# Antibody mutations at the interface with an Lrp/AsnC regulator

The target was an Lrp/AsnC family transcriptional regulator from Halobacteria.

Target sequence: MDMANIRLNDADEAILQHLRDGRVTAAFLAKRTDWEREYLTQRLIRLDEHDLVQNLEGVGLYELLDEPVQA

Starting antibody Fv, numbered sequentially along each chain: VH: QITLKESGPTLVKPTQTLTLTCTFSGFSLSTTYVEVSWIRQPPGKALEWLASIDYRGGNYNNPSLKSRLTVTKDTSKNQVVLTMTNMDPVDTATYYCARRSSSSRGREEHVVWGQGTLVTVSS VL: DIQMTQSPSSLSTSVGDRVTITCRASQGIDDELAWYQQKPGKAPKLLIYAASNLHSGVASRFSGSGSGTDFTFTISSLQPEDVATYFCQQDDSYPLTFGQGTKLEIK

Predicted starting complex, target first:
């Protein structure tokens, strides 16, 4: 699995921060943030395309992909 | 008012190291989601991205020039510095620094470029 | 690396005409595409970001559309001050890359 080299914006960072607490859906994130569900869906799809997150069973439930942490 | 200005030598001999300084005002490099980039343009040719440094201190260099480029920042001086080693006549270009921000919450994208400085590499 | 292919490379048309320039990415970049205007001897000026969003202070005759790999930039009615070279840029992934440009002239 190749680590992504994409540029992240503030919405992406917020999504990833929530994912550190557990799996999310776009609907869940829309309740916890200031972004619209439709926009969060777009960003989640992009993060999945670049292997930062995974859409579990293709049903819109996302989890952060596990990776080694370097200090 | 956000401004950026490139400064440094305009004539460099082949094999020398180029050091360019981007001095800016109206923002802090600590501002969340701010990125400063170096971009060059050879006369009559397309723009080429060289490197970026972001608010977290993340450093991204063009892999075609990776070993030649170093970008550092000095937040207290409002400066970003590009160092490029082993200059060659094909590196003759106008060099720009530019500020970008990545905000998606309906805030305006703030993109500002410096005026650019022409660096000629000639013996 | 993501290559950006711009078309046409040059264009000559009349004041008041509709201008269309296209940009194709070699792989998907979602909406992470910007359009720039550059006049001789000047720094590029951002016109459109995130494929379709008009940058502050930019005239409403400029617009952009597209997502994924195919993007379109439009000037609805060409003005004399629009003579310039236009570039697309992807800022989805490093290395950031630019199209080769479209030189726009008035007949």
């Amino acid at each position: 699995m190749d680590m992504a080299n994409i540029r992240l914006n503030d919405a992406d960072e917020a999504i990833l921060q929530h994912l550190r607490d557990g799996r999310v859906t776009a609907a869940f994130l829309a309740k916890r943030t200031d972004w619209e569900r439709e926009y969060l869906t777009q960003r989640l799809i992009r993060l999945d395309e670049h292997d930062l997150v995974q859409n579990l069973e293709g049903v819109g439930l996302y989890e952060l992909l596990d990776e080694p942490v370097q200090a | 008012q956000i401004t950026l200005k490139e400064s440094g030598p305009t004539l460099v001999k082949p094999t020398q190291t180029l050091t360019l300084t981007c001095t800016f005002s109206g923002f802090s490099l600590s501002t969340t989601y701010v990125e400063v980039s170096w971009i060059r343009q050879p006369p009559g040719k397309a723009l080429e991205w060289l490197a970026s440094i972001d608010y977290r201190g993340g450093n991204y260099n063009n892999p075609s020039l990776k070993s030649r480029l170093t970008v550092t920042k000095d937040t207290s001086k409002n400066q970003v510095v590009l160092t490029m080693t082993n200059m060659d006549p094909v590196d003759t270009a106008t060099y720009y620094c530019a500020r970008r921000s990545s905000s998606s919450r309906g805030r305006e994208e703030h993109v500002v470029w410096g005026q650019g400085t022409l660096v000629t590499v000639s013996s | 690396d993501i290559q950006m292919t711009q078309s046409p490379s040059s264009l000559s048309t009349s004041v008041g005409d509709r201008v269309t320039i296209t940009c194709r990415a070699s792989q998907g970049i979602d909406d992470e595409l910007a359009w720039y205007q550059q006049k001789p001897g000047k720094a590029p000026k951002l016109l459109i970001y995130a494929a379709s969003n008009l940058h502050s202070g930019v005239a409403s005759r400029f617009s952009g559309s597209g997502s994924g790999t195919d993007f379109t930039f439009t000037i609805s009615s060409l003005q004399p001050e629009d003579v310039a070279t236009y570039f697309c840029q992807q800022d989805d992934s490093y290395p950031l890359t630019f199209g080769q440009g479209t030189k726009l002239e008035i007949k």

All structures and binding outcomes here were predicted by a model, and none was measured in an experiment.

## The heavy-chain loops around target D10

The first mutant combined heavy-chain Y33W with light-chain Y94E and was less likely to bind, by the model, than the starting design. Heavy-chain Y33, in CDR-H1, had rested against target D10. Light-chain Y94, in CDR-L3, had lain against target R7 and shared a backbone hydrogen bond with target N5. The mutant could not be placed reliably on the target, so its contacts were unknown, and either mutation could have been responsible. The starting design remained the parent sequence, the best so far and the base for further mutation.

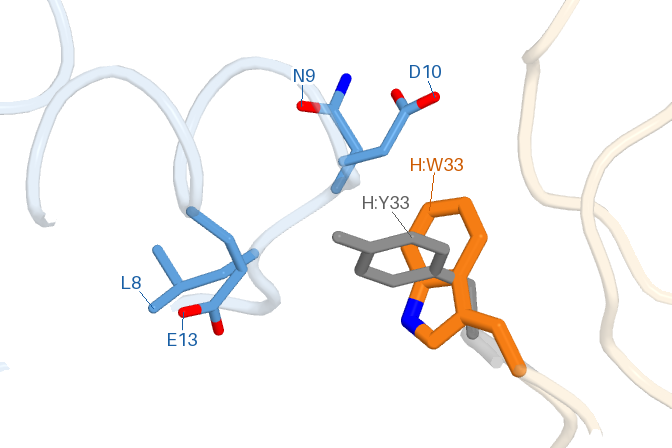
Heavy-chain Y33W laid onto the parent's pose near target L8, N9, D10 and E13, with the old side chain gray, the new one orange and target residues blue. Here and below, any dashes link polar atoms that lie close in one sampled model; the description keeps to bonds found in a majority of the models.

Heavy-chain Y33T/S104D also lowered the predicted likelihood of binding. S104, in CDR-H3, had formed hydrogen bonds with target D10 and W35 and touched target Y39. Again the model found no dependable pose. An aspartate beside target D10 may have been repelled, but the simultaneous loss of the tyrosine ring could also have mattered. Neither mutation was kept.

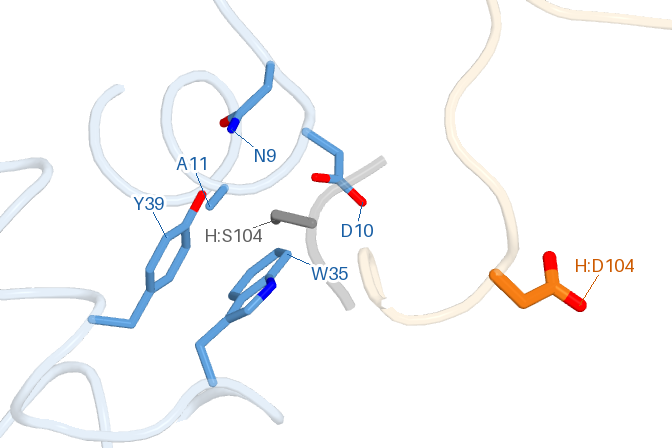
Heavy-chain S104D laid onto the parent's pose, near target D10, W35 and Y39.

With heavy-chain Y33H alone, the antibody was about as likely to bind, by the model, as the parent sequence. Histidine made no consistent contact with the target, which suggested that tyrosine's contact with target D10 contributed little in this pose. The tyrosine stayed.

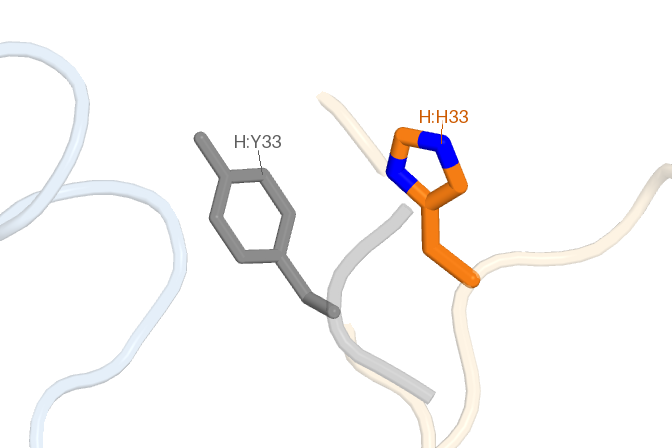
Heavy-chain Y33H, with the old binder laid onto the new pose and no target residue near enough to draw.

The CDR-H3 mutant, heavy-chain S102L/S103K, was more likely to bind, by the model. Leucine preserved the backbone hydrogen bond to target D10, although the serine's hydrogen bond to target R7 and its contact with N9 disappeared. Lysine settled against target D10, which heavy-chain S103 had only grazed. A long, positive side chain plausibly suited that acidic neighbor, but the two mutations were not tested separately. Both entered the parent sequence.

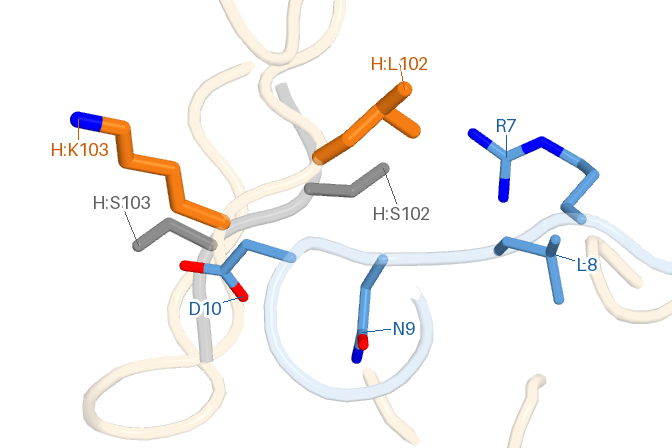
Heavy-chain S102L/S103K beside target R7, L8, N9 and D10.

## CDR-H3 and the light chain near target R7 and E49

Pairing heavy-chain L102E with light-chain D91Q made binding less likely in the prediction. Where leucine had made a backbone hydrogen bond with target D10, glutamate brought a second negative charge close to it. In CDR-L3, glutamine only brushed target R7, which aspartate had held through close contact and a backbone hydrogen bond.

The antibody shifted, and heavy-chain R105 gained a salt bridge to target E36, but heavy-chain K103 lost its packing and S104 its backbone bond at target D10. Charge repulsion and a looser hold on target R7 were both plausible causes. The mutant was set aside.

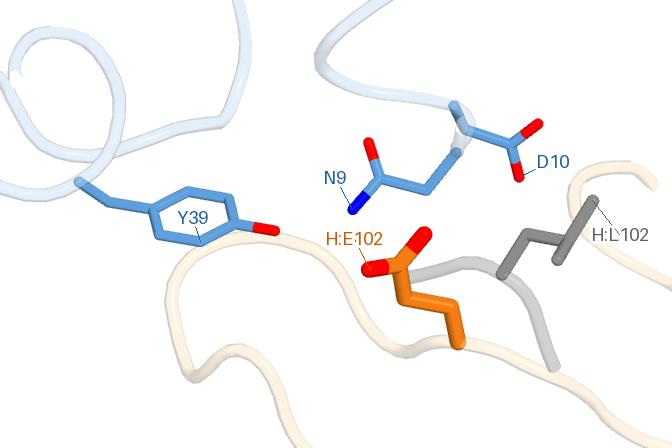
Heavy-chain L102E near target N9, D10 and Y39, with the old binder laid onto the new pose.

Heavy-chain K103S together with light-chain D30S gave a mutant that the model rated more likely to bind. Light-chain D30, in CDR-L1, had formed a salt bridge with target R46 while sitting close to the negative charge of target E49. Serine gave up the bridge, stayed against R46 and hydrogen-bonded to E49. A small neutral hydroxyl may thus have suited this patch of mixed charge better than an acid.

The pose changed as well. The restored heavy-chain S103 lightly touched target W35, and heavy-chain L102 and S104 lost their backbone bonds to target D10. Heavy-chain Y33 now reached target D34 and W35, while heavy-chain R56 formed a salt bridge with target D10. Neither mutation could be credited alone, and both were carried forward.

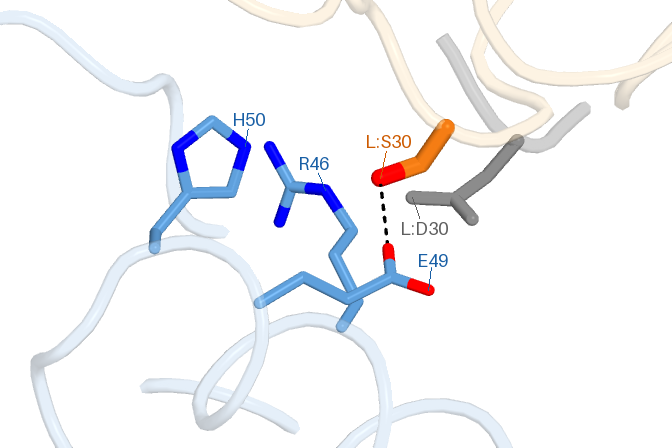
Light-chain D30S beside target R46, E49 and H50.

Light-chain D91L, by itself, raised the modelled likelihood of binding. In the shifted pose, aspartate had made only glancing contact with target R7, and leucine did the same. Nearby, light-chain L96 came to rest against that arginine, while heavy-chain L102 lost contact with target W35. The direct contacts did not explain the gain. One possibility was that a poorly paired charge had been costly to shield from water, and that leucine avoided this cost. The mutant became the parent sequence.

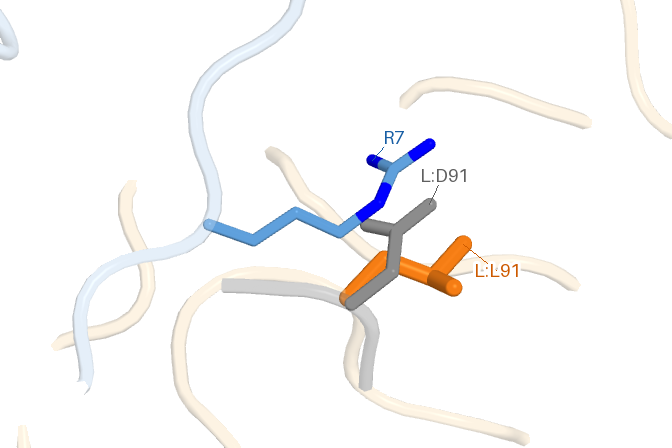
Light-chain D91L next to target R7.

## CDR-H3 along target D34 to Q42

Heavy-chain R107K left the predicted likelihood of binding essentially unchanged. Arginine had lain against target Y39 and hydrogen-bonded to Q42, whereas lysine, despite having the same charge, found no lasting partner. Heavy-chain L102 regained target W35 and heavy-chain S104 made a backbone bond with target E36, while heavy-chain R105 exchanged its salt bridge with E36 for simple packing. Gains and losses may have balanced, and the mutation was not adopted.

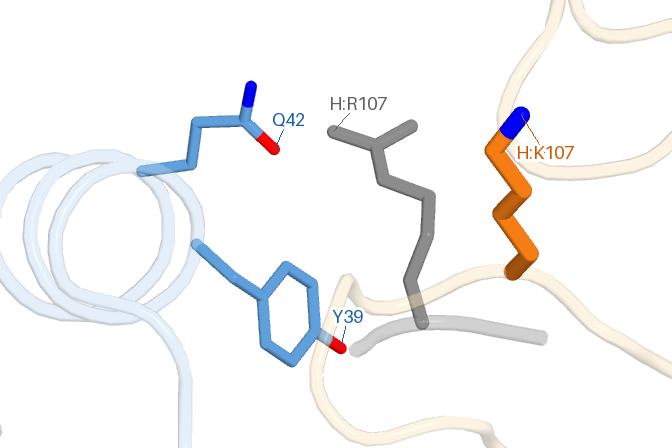
Heavy-chain R107K near target Y39 and Q42.

The heavy-chain R107H mutant was likewise about as likely to bind as the parent sequence, by the model. Histidine also let go of target Y39 and Q42, and the loop made similar new contacts with target W35 and E36. Together, the two substitutions suggested that the arginine's contacts brought little net benefit. The parent sequence stood.

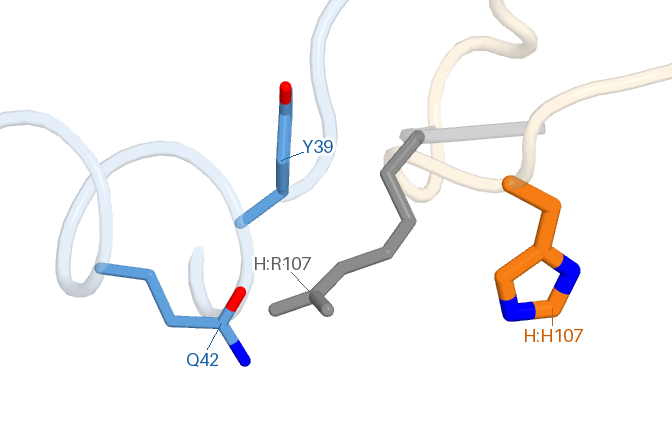
Heavy-chain R107H near target Y39 and Q42.

When heavy-chain G106Y was combined with light-chain L91D, the model judged binding less likely. Glycine had skimmed target W35 and Y39, but the much larger tyrosine made no stable contact. The returning aspartate formed a backbone hydrogen bond with target R7. The pose moved so that CDR-H3 again bonded to target D10, and heavy-chain Y33 came away from target W35. Reversing the favorable D91L mutation probably contributed, although tyrosine may also have disturbed the loop. Both mutations were dropped.

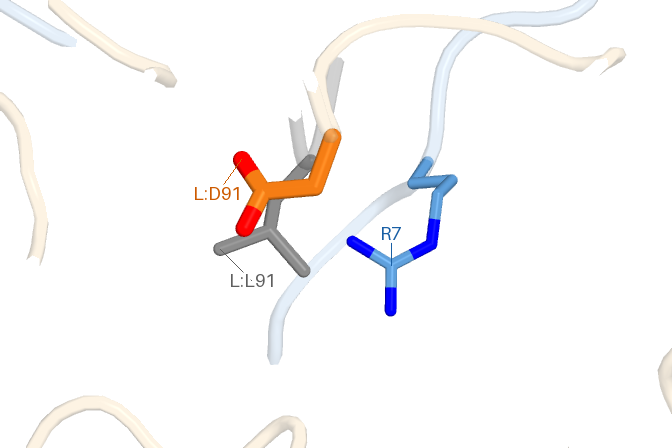
Light-chain L91D next to target R7.

Heavy-chain R107G made the antibody more likely to bind, by the model. The arginine's packing against target Y39 and bond to Q42 gave way to faint contacts with W35 and Y39, while light-chain L91 closed up against target R7. Lysine and histidine had shed the same contacts without benefit, so removing arginine was not a sufficient explanation. Glycine's lack of a side chain, or its wider range of backbone angles, may have let the loop sit more comfortably. This mutation joined the parent sequence.

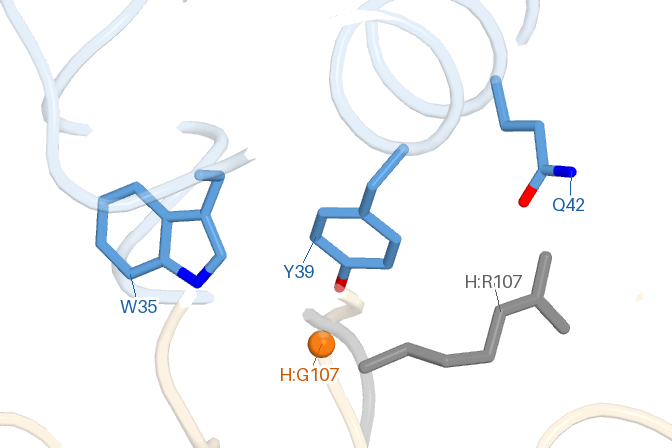
Heavy-chain R107G with target W35, Y39 and Q42.

The model rated heavy-chain Y33G/R105P far less likely to bind. By now Y33 lay against target D10, D34 and W35 and hydrogen-bonded to D34, and glycine maintained none of this. Heavy-chain R105 had paired its backbone with those of target D34 and E36, whereas proline scarcely reached D34. Proline lacks an amide hydrogen and restricts the backbone, so it was probably ill suited to such pairing. The large loss could not be divided between the mutations, and neither was retained.

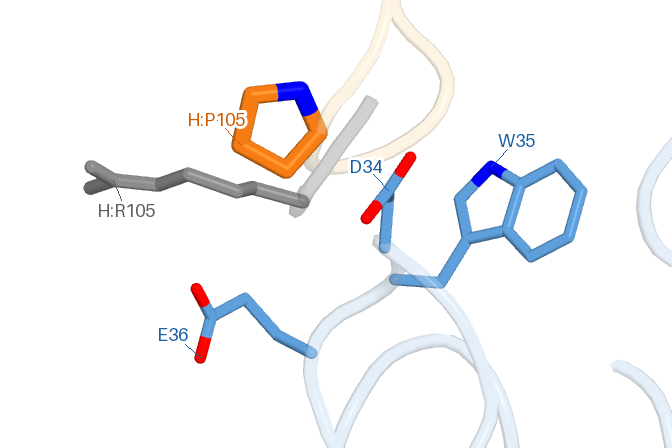
Heavy-chain R105P beside target D34, W35 and E36.

A mutant carrying heavy-chain R105M and light-chain S30P was less likely to bind in the prediction. Methionine leaned on target D34 and W35, but the backbone bonds to D34 and E36 were gone. Proline remained against target R46 but had no hydroxyl to offer E49. Each site had therefore lost hydrogen bonding while staying in contact, and either loss could have explained the result. The parent sequence was unchanged.

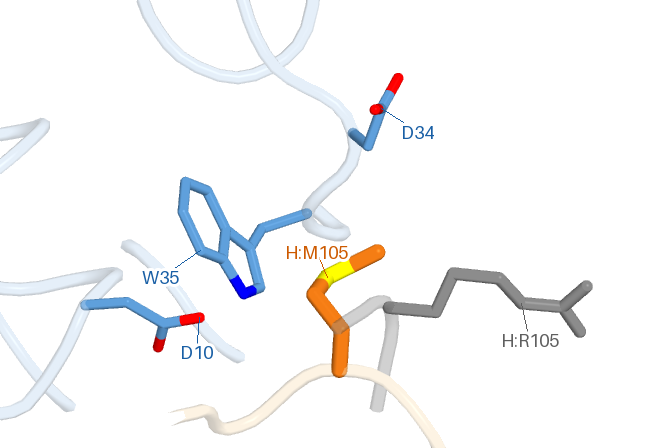
Heavy-chain R105M near target D10, D34 and W35, with the old binder laid onto the new pose.

## The light-chain acids facing target R43 and R46

Light-chain E32D, in CDR-L1, made no appreciable difference to how likely the model found binding. The shorter acid still formed salt bridges with target R43 and R46 and still lay against R46. The long, flexible arginines apparently accommodated either length. Glutamate remained in the parent sequence.

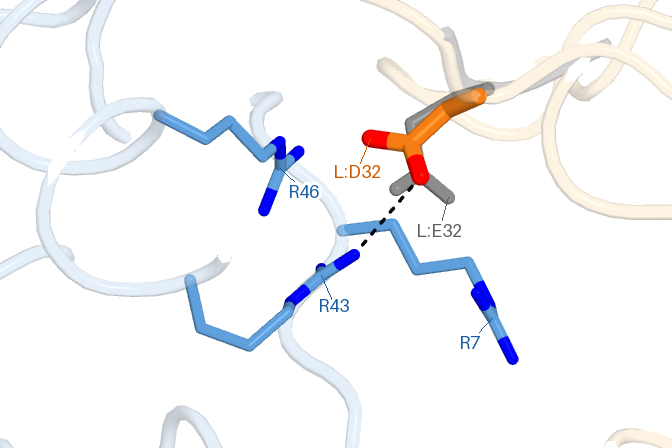
Light-chain E32D among target R7, R43 and R46.

With light-chain D92F, in CDR-L3, binding became far less likely, by the model. Aspartate had tied two parts of the target together: it paired backbones with R7 in a loop, and it engaged a helix through a salt bridge and backbone hydrogen bond to R46 and a hydrogen bond to H50. Phenylalanine merely rested against H50.

The antibody shifted, breaking the salt bridge from light-chain E32 to target R43 and the backbone bond from light-chain Y94 to target N5. New heavy-chain hydrogen bonds to target E13 evidently did not compensate. A bulky nonpolar ring seemed a poor match for this polar site, and the mutant was discarded.

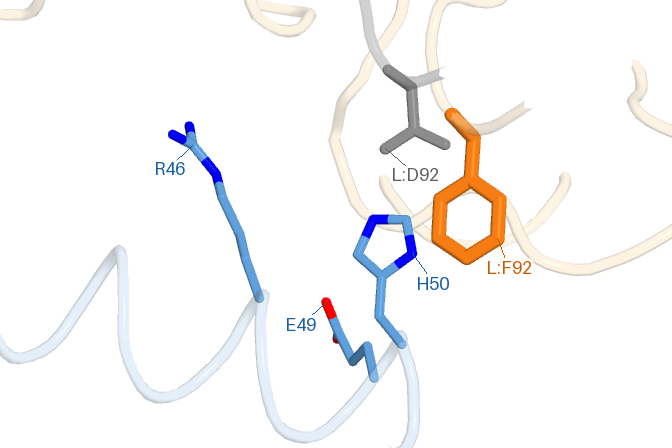
Light-chain D92F facing target R46, E49 and H50.

Heavy-chain Y33H with light-chain D92Y was also predicted to be far less likely to bind. The new tyrosine kept the backbone bond to target R46 and hydrogen-bonded to E49 and H50, but the salt bridge and the backbone pairing with target R7 were lost. Light-chain Y94 again lost its bond to target N5. Histidine touched only target D10, leaving D34 and W35. Although Y33H had been neutral earlier, that was in a different pose, so it could not be assumed harmless here. Neither mutation was carried forward.

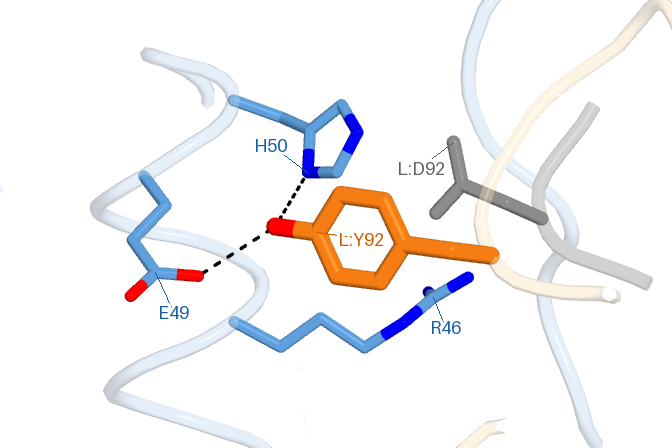
Light-chain D92Y facing target R46, E49 and H50.

Light-chain D92T reduced the predicted likelihood of binding, though less severely than D92F. Threonine preserved the backbone pairing with target R7 and touched H50, but lost the bonds to R46 and the hydrogen bond to H50. Light-chain L91 also loosened from target R7. Across the substitutions at position 92, small size appeared to preserve the backbone fit, while only aspartate supplied the charge to pair with target R46. The aspartate was kept.

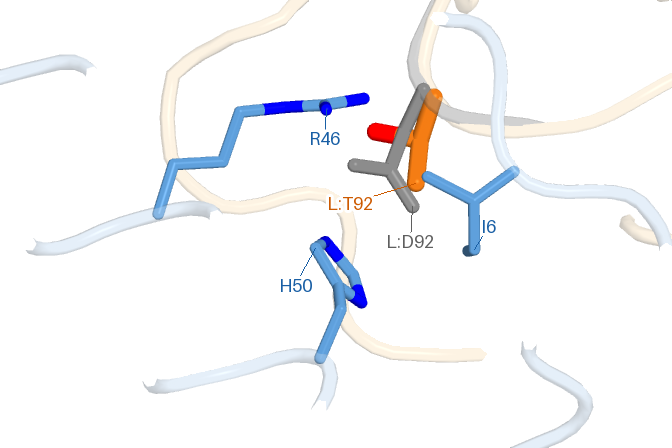
Light-chain D92T with target I6, R46 and H50.

## The whole interface

The best design carried heavy-chain S102L/R107G and light-chain D30S/D91L. By the model, it was far more likely to bind than the starting design, and its interface was predicted with confidence.

Its sequence: VH: QITLKESGPTLVKPTQTLTLTCTFSGFSLSTTYVEVSWIRQPPGKALEWLASIDYRGGNYNNPSLKSRLTVTKDTSKNQVVLTMTNMDPVDTATYYCARRSLSSRGGEEHVVWGQGTLVTVSS VL: DIQMTQSPSSLSTSVGDRVTITCRASQGISDELAWYQQKPGKAPKLLIYAASNLHSGVASRFSGSGSGTDFTFTISSLQPEDVATYFCQQLDSYPLTFGQGTKLEIK

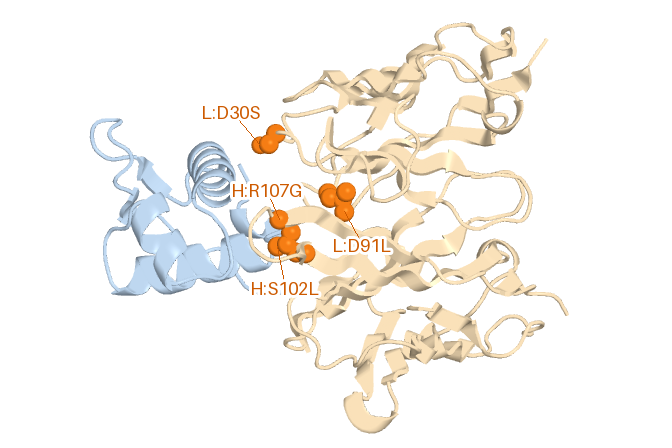
The whole final complex, with the target pale blue, the antibody pale orange and the side chains that differ from the start as orange spheres.

On the light chain, the predictions favored acids facing target R43 and R46: aspartate at 92, the clearest requirement, and either glutamate or aspartate at 32. They preferred leucine to aspartate at 91, where it joined light-chain Y94 and L96 around target R7, whose charge was met by heavy-chain E35. Serine at light-chain 30 appeared to suit target E49, although that evidence came only from double mutants.

On the heavy chain, the predictions favored glycine at 107. With less certainty, they supported tyrosine at 33 against target D10, D34 and W35, leucine at 102 against target N9 and W35, and arginine at 105 with its backbone paired to target D34 and E36. The changes they most clearly disfavored were uncharged replacements of light-chain D92, especially aromatic ones. Double mutants also cautioned against acids at heavy-chain 102 or 104 near target D10, glycine at heavy-chain 33, and proline at heavy-chain 105 or light-chain 30, where the target offered hydrogen bonds.